How does a small protein grip a patch of oily and aromatic side chains bordered by positive charges? That is the problem posed by this cyclase from Chloroflexota, where the site consists mainly of a helix and a neighboring proline-rich loop.

The target sequence: MRRFHYQFEVRAPLQAVADFHRDTRALRRLTPPPIFVQFHYLEPLAEGSIAEFTLWFGPFPVRWRAVHTQVDEQRGFTDTQVAGPLRFWRHRHIFKALDAQRTLIREEIEYEYPPGMDGWWTRVVYSPLLLRFLFLYRSLITRWILERNRPSQ

The starting minibinder, 66 residues long: DDFYKELYDVMKEALEAAYDEGGDLDAAIEAAMEAGLEFSEENDRDDEFPVAFLLAVFIYGEVVSR

This is the structural model for those sequences.
């Protein structure tokens, strides 16, 4: 079992962070270019809700089906791959109020690559380096979106 | 177009400075993004976030390959 984690602070109340993540279409905003997100089926965020989408790396499609669990609007949620390119993927989103105007966001991922050579590309695309770029992007755009209308005092 | 050329130049200068001072990947990209987004706002371009990030990653690859 491989593990990846990333955390950052955002100058926004916990409720704003929760509201931002409640819309499962936020995945498109949280996915760095040049990757295009195509949604097939998307339920509102709730315990057991399903998201089905394709990540397009140019002409190369990567299809995902994920289930949401441990959904708590004020503490976070977990998305687990039920169908997709990896042998295993579980991503915990953790929200913690630091104070009334600041929230800590922590991302914890447990994952495994598929066995054999047919899945070799997952070791590149889901490498620790590219995961670090993905979550750096996510941290920056989250802060950009949530902090634009709340100037710091 | 001159905007994107200037955006690249501003971001590269910031990234190189952070990297040369011993900054890691996160520090280098963040420095470039800060400079690039500030430049974009000064030019009334608020929707350049994805492009700036692509440029930051590209510039990072150039700098670490030196």
């Amino acid at each position: 079992m491989r593990r990846f984690h990333y955390q950052f602070e955002v100058r926004a109340p916990l409720q704003a962070v929760a509201d931002f993540h409640r819309d499962t279409r936020a995945l498109r905003r949280l996915t760095p270019p040049p990757i295009f997100v195509q949604f097939h089926y998307l339920e509102p965020l709730a315990e057991g809700s399903i998201a089905e989408f394709t990540l397009w790396f140019g002409p190369f499609p990567v299809r995902w089906r994920a289930v949401h669990t441990q959904v708590d609007e004020q503490r976070g949620f977990t998305d687990t791959q039920v169908a997709g390119p990896l042998r295993f993927w579980r991503h915990r989103h953790i929200f913690k109020a630091l104070d009334a105007q600041r929230t800590l966001i922590r991302e914890e991922i447990e994952y495994e690559y598929p066995p054999g050579m047919d899945g070799w590309w997952t070791r590149v695309v889901y490498s620790p380096l590219l995961l670090r770029f993905l979550f750096l992007y996510r941290s920056l755009i989250t802060r950009w979106i949530l902090e634009r209308n709340r100037p710091s005092q | 177009d001159d905007f994107y050329k200037e955006l690249y130049d501003v971001m590269k200068e910031a990234l190189e400075a952070a990297y040369d001072e011993g900054g890691d990947l996160d520090a280098a990209i963040e420095a470039a993004m800060e400079a690039g987004l500030e430049f974009s706002e000064e030019n009334d371009r608020d929707d350049e976030f994805p492009v700036a990030f692509l440029l930051a990653v590209f510039i990072y690859g150039e700098v670490v390959s030196r």

The binder faces the site with its second and third helices. Each design mutates the current lead, meaning the best design so far. All structures and binding changes here are computed, not measured.

Problem. Does F53Y make this binder stickier to the target?

Solution. No, it is predicted to be far less sticky. Phe53, on the binder's third helix, rests against target Tyr137 and Leu140. Tyrosine adds only a hydroxyl, yet the variant cannot be placed reliably on the target, so there are no new contacts to explain the loss.

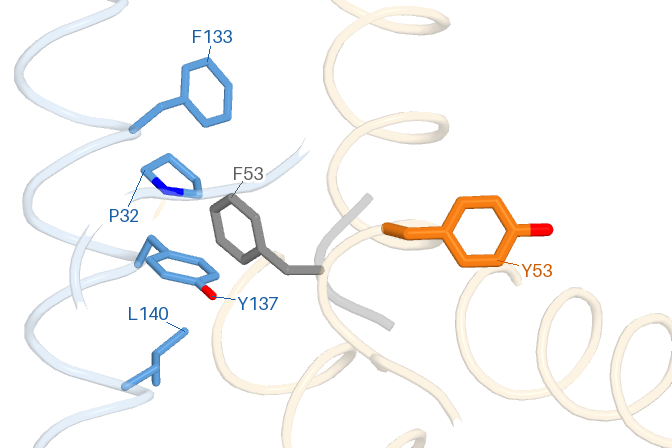
F53Y laid onto the earlier design's pose, with the old side chain gray, the new one orange, and target Pro32, Phe133, Tyr137 and Leu140 blue. Only one of the repeated predictions is pictured each time, with dashes for its possible hydrogen bonds; the text counts only contacts that most of the models share.

Problem. Is binding to the target diminished in the D26P variant?

Solution. Yes, predicted binding is diminished. Asp26, early in the binder's second helix, forms a salt bridge with target Arg132, whereas uncharged proline only grazes target Leu136. Binder Asp24 also loses its bridge to that arginine, and binder Ile29 and Tyr60 leave target Phe133. Lost charge pairing and looser packing probably both contribute.

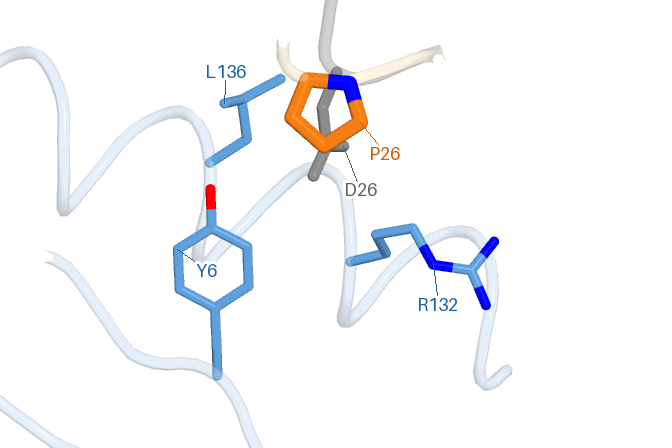
D26P beside target Tyr6, Arg132 and Leu136.

Problem. Does the D26E+F49A+P50S variant retain less affinity than the current lead?

Solution. Yes, it is predicted to retain far less, and its bound position is uncertain. In the lead, binder Phe49 nestles among target Tyr137, Leu140, Ile141 and Trp144, while binder Pro50 meets target Pro33. Removing the phenyl ring plausibly hollows out the interface, although these mutations cannot be judged separately here.

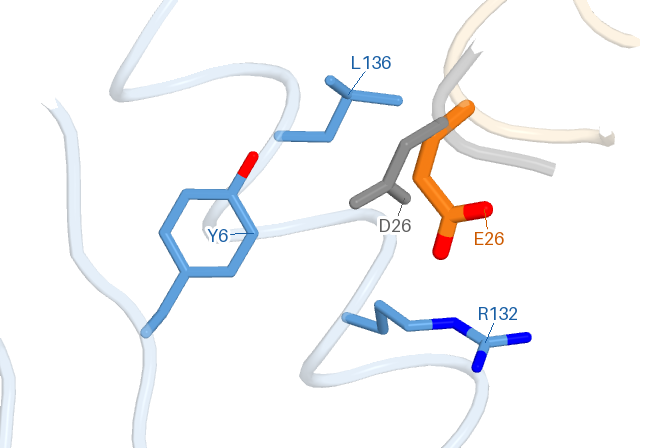
D26E with target Tyr6, Arg132 and Leu136.

Problem. If D26E alone were made, would you call the result a stronger or weaker binder?

Solution. Stronger, by prediction. Binder Glu26 keeps the salt bridge to target Arg132 and adds packing against target Tyr6 and Leu136. Its extra methylene seems to supply useful reach, outweighing the loss of binder Asp24's bridge to the same arginine. This design becomes the current lead.

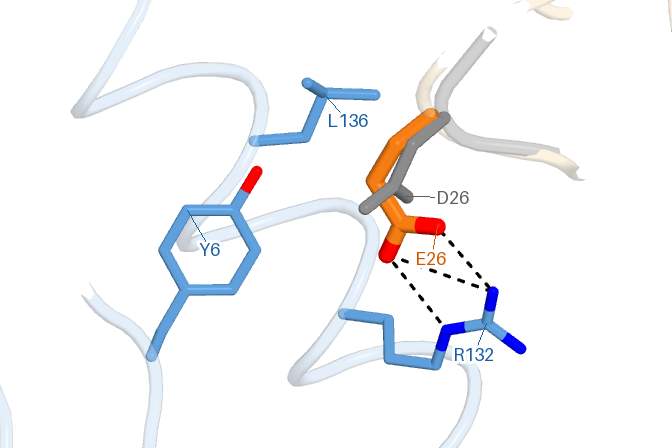
D26E near target Tyr6, Arg132 and Leu136.

Problem. Does L25Q+E26D+F53Y make the binder stickier?

Solution. No, it is modelled as much less sticky, with no dependable bound arrangement. Binder Leu25 lies against target Arg132 and Phe133, a setting that may suit polar glutamine poorly. E26D also undoes the preceding gain, so the effect of Tyr53 cannot be singled out.

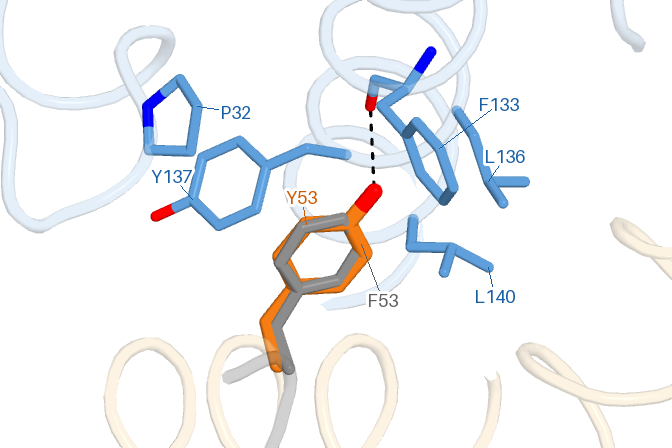
F53Y among target Pro32, Phe133, Leu136, Tyr137 and Leu140.

Problem. Is binding diminished when F53Y alone is made in the current lead?

Solution. No; predicted binding is enhanced. Binder Tyr53 keeps phenylalanine's contacts with target Tyr137 and Leu140, reaches target Pro32, and hydrogen bonds to the backbone of target Phe133. Binder Asp46 also regains the starting design's salt bridge with target Arg148.

A hydroxyl at an interface generally needs a partner, and here it has one. The same mutation fares badly alongside binder Asp26, so its value depends on the background, though the contacts do not show why. The current lead now carries D26E+F53Y.

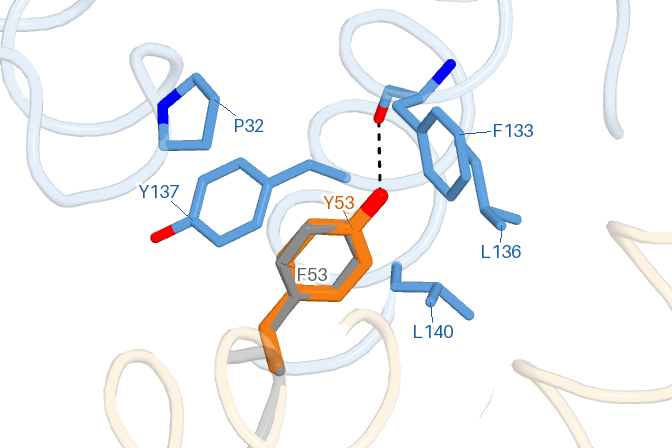
F53Y with target Pro32, Phe133, Leu136, Tyr137 and Leu140.

Problem. Does the L37Q+D46E+F58A variant retain less affinity than the current lead?

Solution. Yes, its computed affinity is far lower, and no trustworthy complex emerges. In the lead, binder Leu37 brushes target Trp144, and binder Asp46 pairs with target Arg148. Binder Phe58 makes no lasting target contact, but it may support the binder's own fold, a job alanine would do poorly.

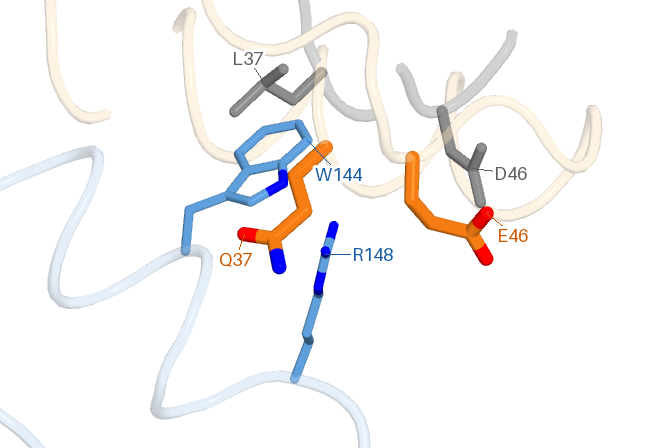
D46E and L37Q beside target Trp144 and Arg148.

Problem. With L37Q+S40M+D46E, would you expect a stronger or weaker binder?

Solution. The prediction is a stronger one. On the binder's second helix, Gln37 settles against target Trp144, Met40 lightly touches it where serine had no steady contact, and unchanged Glu41 joins in. From the following loop, binder Glu46 also reaches this ring while keeping the bridge to target Arg148.

Long polar side chains can cover an aromatic surface with their methylene groups, which may explain the shared gain. All three mutations enter the current lead. The previous design's loss therefore seems to reflect F58A, the absence of Met40, or both.

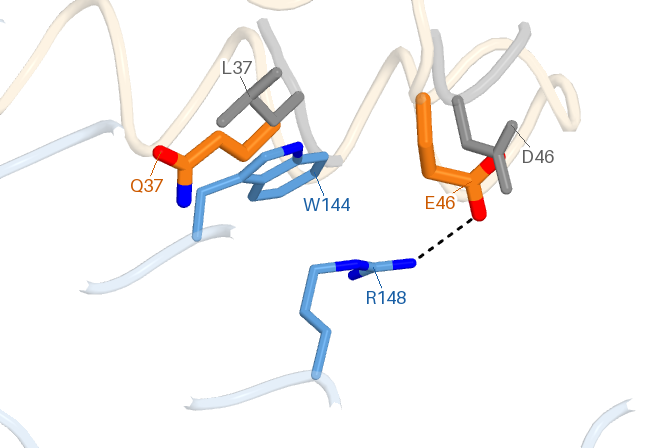
D46E and L37Q with target Trp144 and Arg148.

Problem. Does L25V make this binder stickier to the target?

Solution. No, it is computed to be far less sticky. Like leucine, binder Val25 touches target Arg132 and Phe133, while distant binder Glu41 loses target Trp144. These contacts hardly explain so large a drop. Valine's shorter reach and weaker preference for helices are possible causes.

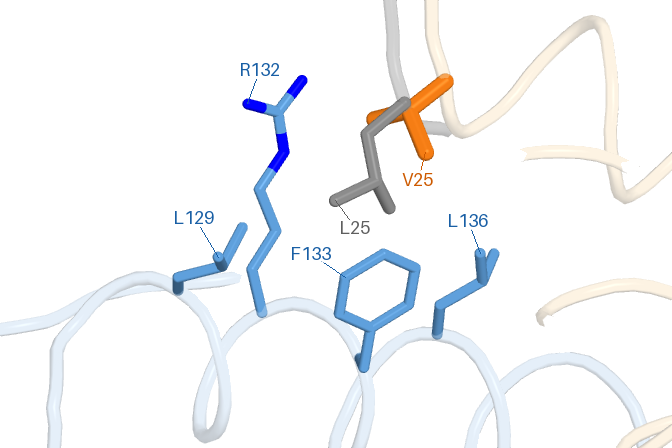
L25V near target Leu129, Arg132, Phe133 and Leu136.

Problem. Is binding diminished in the E30F+F49A+P50V variant?

Solution. Yes, predicted binding is greatly diminished, and the binder finds no convincing placement. The mutations alter binder Glu30, which lies on target Leu136, binder Pro50 at the target's loop, and the broadly packed binder Phe49. F49A is again a reasonable suspect, but again it has company.

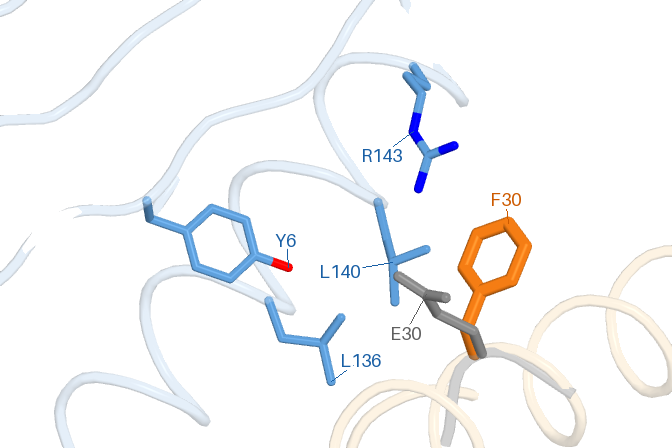
E30F laid onto the earlier design's pose, with target Tyr6, Leu136, Leu140 and Arg143.

Problem. Does the Q37L+E46D+Y53F variant retain less affinity than the current lead?

Solution. Yes, it is expected to retain much less. Binder Leu37 and Asp46 still meet target Trp144, and the bridge to target Arg148 survives. However, binder Phe53 gives up the backbone hydrogen bond and the packing against target Pro32 and Leu136, while binder Glu41 leaves the tryptophan. These losses may add up.

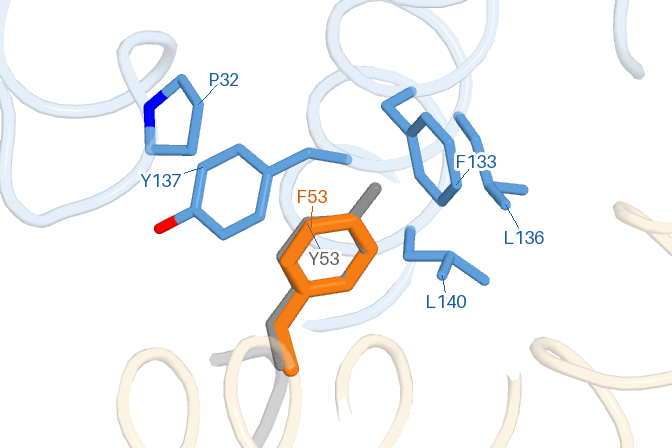
Y53F among target Pro32, Phe133, Leu136, Tyr137 and Leu140.

Problem. If V57L were made, would you call the result stronger or weaker?

Solution. Far weaker, as modelled. Either residue at this position on the binder's third helix touches target Phe133. With leucine, however, the second helix loses packing: binder Leu25 from target Arg132, binder Ile29 from target Phe133, and binder Glu30 from target Leu136. The added bulk may wedge that helix away.

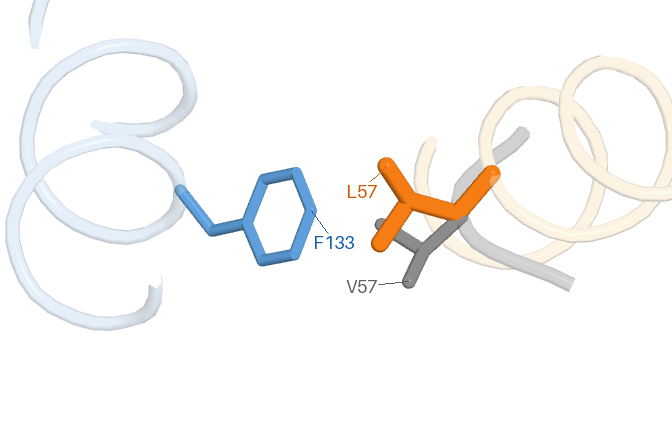
V57L beside target Phe133.

Problem. Does E30F+P50T+V57Y make the binder stickier?

Solution. No, the prediction is much less sticky, with the binding geometry unresolved. The lead's Glu30, Pro50 and Val57 contact target Leu136, Pro33 and Phe133, respectively. If leucine crowds binder position 57, tyrosine could too, though the other mutations may share the blame.

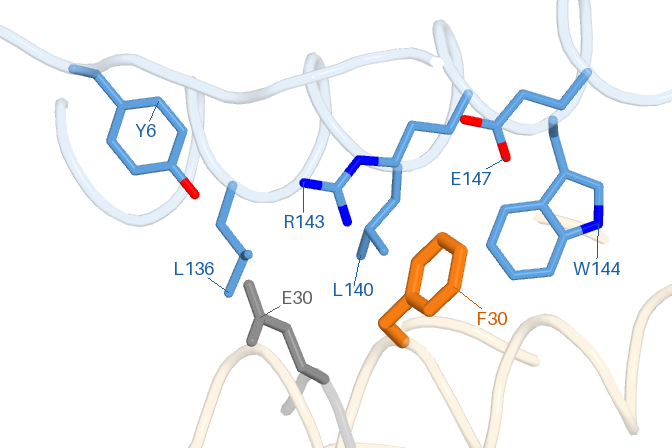
E30F with target Tyr6, Leu136, Leu140, Arg143, Trp144 and Glu147.

Problem. Is binding to the target diminished in the L54Y variant?

Solution. Yes, computed binding falls sharply. Binder Tyr54 keeps leucine's contact with target Pro33 and even hydrogen bonds to its backbone. Meanwhile, binder Ile29, Glu30 and Tyr53 part from target Phe133, Leu136 and Pro32, respectively. Accommodating the larger ring apparently costs more than the new bond repays.

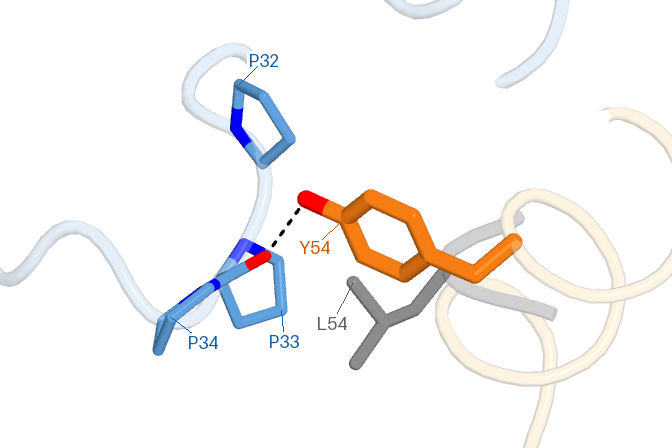
L54Y near target Pro32, Pro33 and Pro34.

Problem. Does the Y53F variant retain less affinity than the current lead?

Solution. Yes, it retains less predicted affinity. Binder Phe53 sits against target Pro32, Phe133, Tyr137 and Leu140, but lacks tyrosine's backbone hydrogen bond and its contact with target Leu136. This isolates the hydroxyl as useful in this background. The steeper fall with Q37L+E46D+Y53F suggests that at least one of the other reversions matters too.

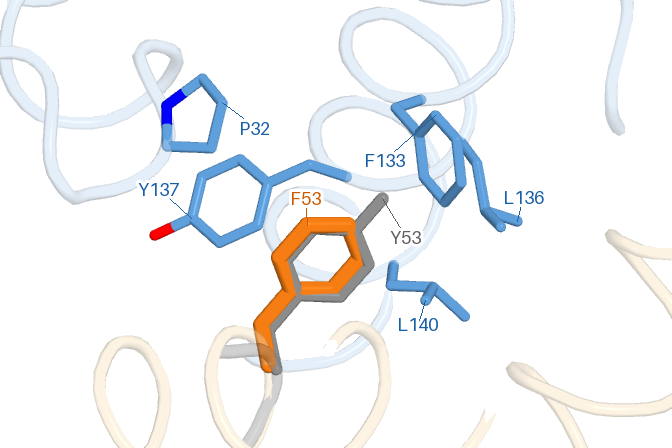
Y53F with target Pro32, Phe133, Leu136, Tyr137 and Leu140.

Problem. Would Q37K+Y53M+L54A give a stronger or weaker binder?

Solution. A far weaker one is predicted, with no clear way of sitting on the target. Methionine lacks the ring and hydroxyl of binder Tyr53, and alanine offers target Pro33 less surface than leucine. Lysine replaces the glutamine on target Trp144, bringing positive charge toward an arginine-rich region. Any of these could hurt.

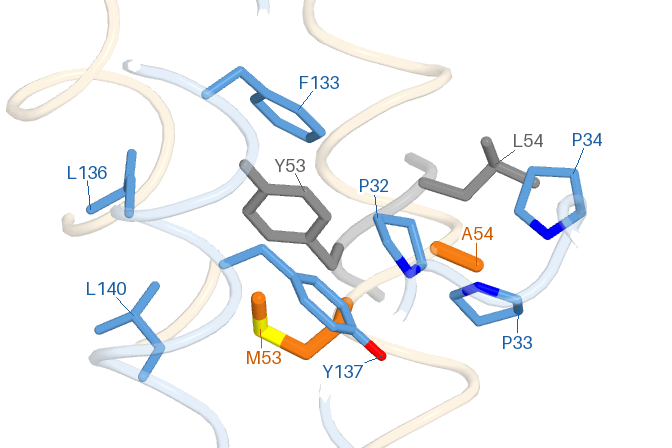
Y53M and L54A among target Pro32, Pro33, Pro34, Phe133, Tyr137 and Leu140.

Problem. Does E26Q+E30L+P50E make this binder stickier?

Solution. No, it is predicted to be far less sticky. Neutral binder Gln26 loses the salt bridge and merely skims target Tyr6, Arg132 and Leu136. Binder Leu30 trades packing against target Leu136 for glancing contact with target Leu140 and Arg143. Binder Glu50 still meets target Pro33, but binder Ile29 and Tyr53 shed some packing. The loosening is widespread and cannot be assigned to one mutation.

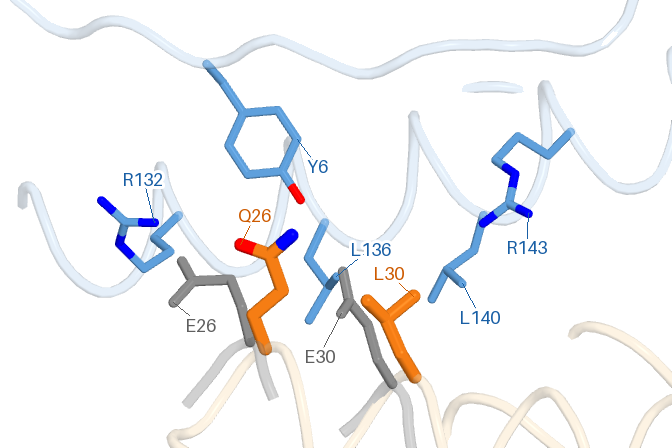
E26Q and E30L near target Tyr6, Arg132, Leu136, Leu140 and Arg143.

The best design overall carries D26E+L37Q+S40M+D46E+F53Y. It is predicted to bind far better than the starting design, and its interface is modelled with confidence.

Its sequence: DDFYKELYDVMKEALEAAYDEGGDLEAAIEAAMEAGQEFMEENDREDEFPVAYLLAVFIYGEVVSR

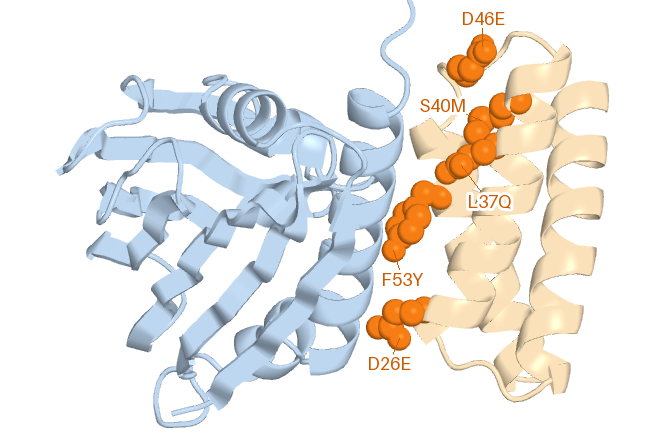
The whole final complex, with the target pale blue, the binder pale orange, and side chains that differ from the start as orange spheres.

For this target, the predictions favor a closely fitted hydrophobic center. Binder Leu25, Ile29, Val57 and Tyr60 surround target Phe133, binder Met33 covers target Leu140, and binder Pro50 and Leu54 meet target Pro33. Binder Phe49 spans the target helix from Tyr137 to Trp144 and looks worth keeping, although it is never mutated alone. At binder position 53 they favor tyrosine, with its hydrogen bond to the target backbone, provided binder Glu26 is present.

At the edges, they favor long acidic side chains: binder Glu26 for target Arg132 and binder Glu46 for target Arg148, each combining a salt bridge with packing. The support for Glu46 comes as part of a group, with binder Gln37 and Met40, around target Trp144.

The predictions discourage removing the charge at binder position 26, shortening Leu25 to valine, or enlarging Leu54 or Val57. Even an added hydrogen bond appears to help only when the surrounding packing survives.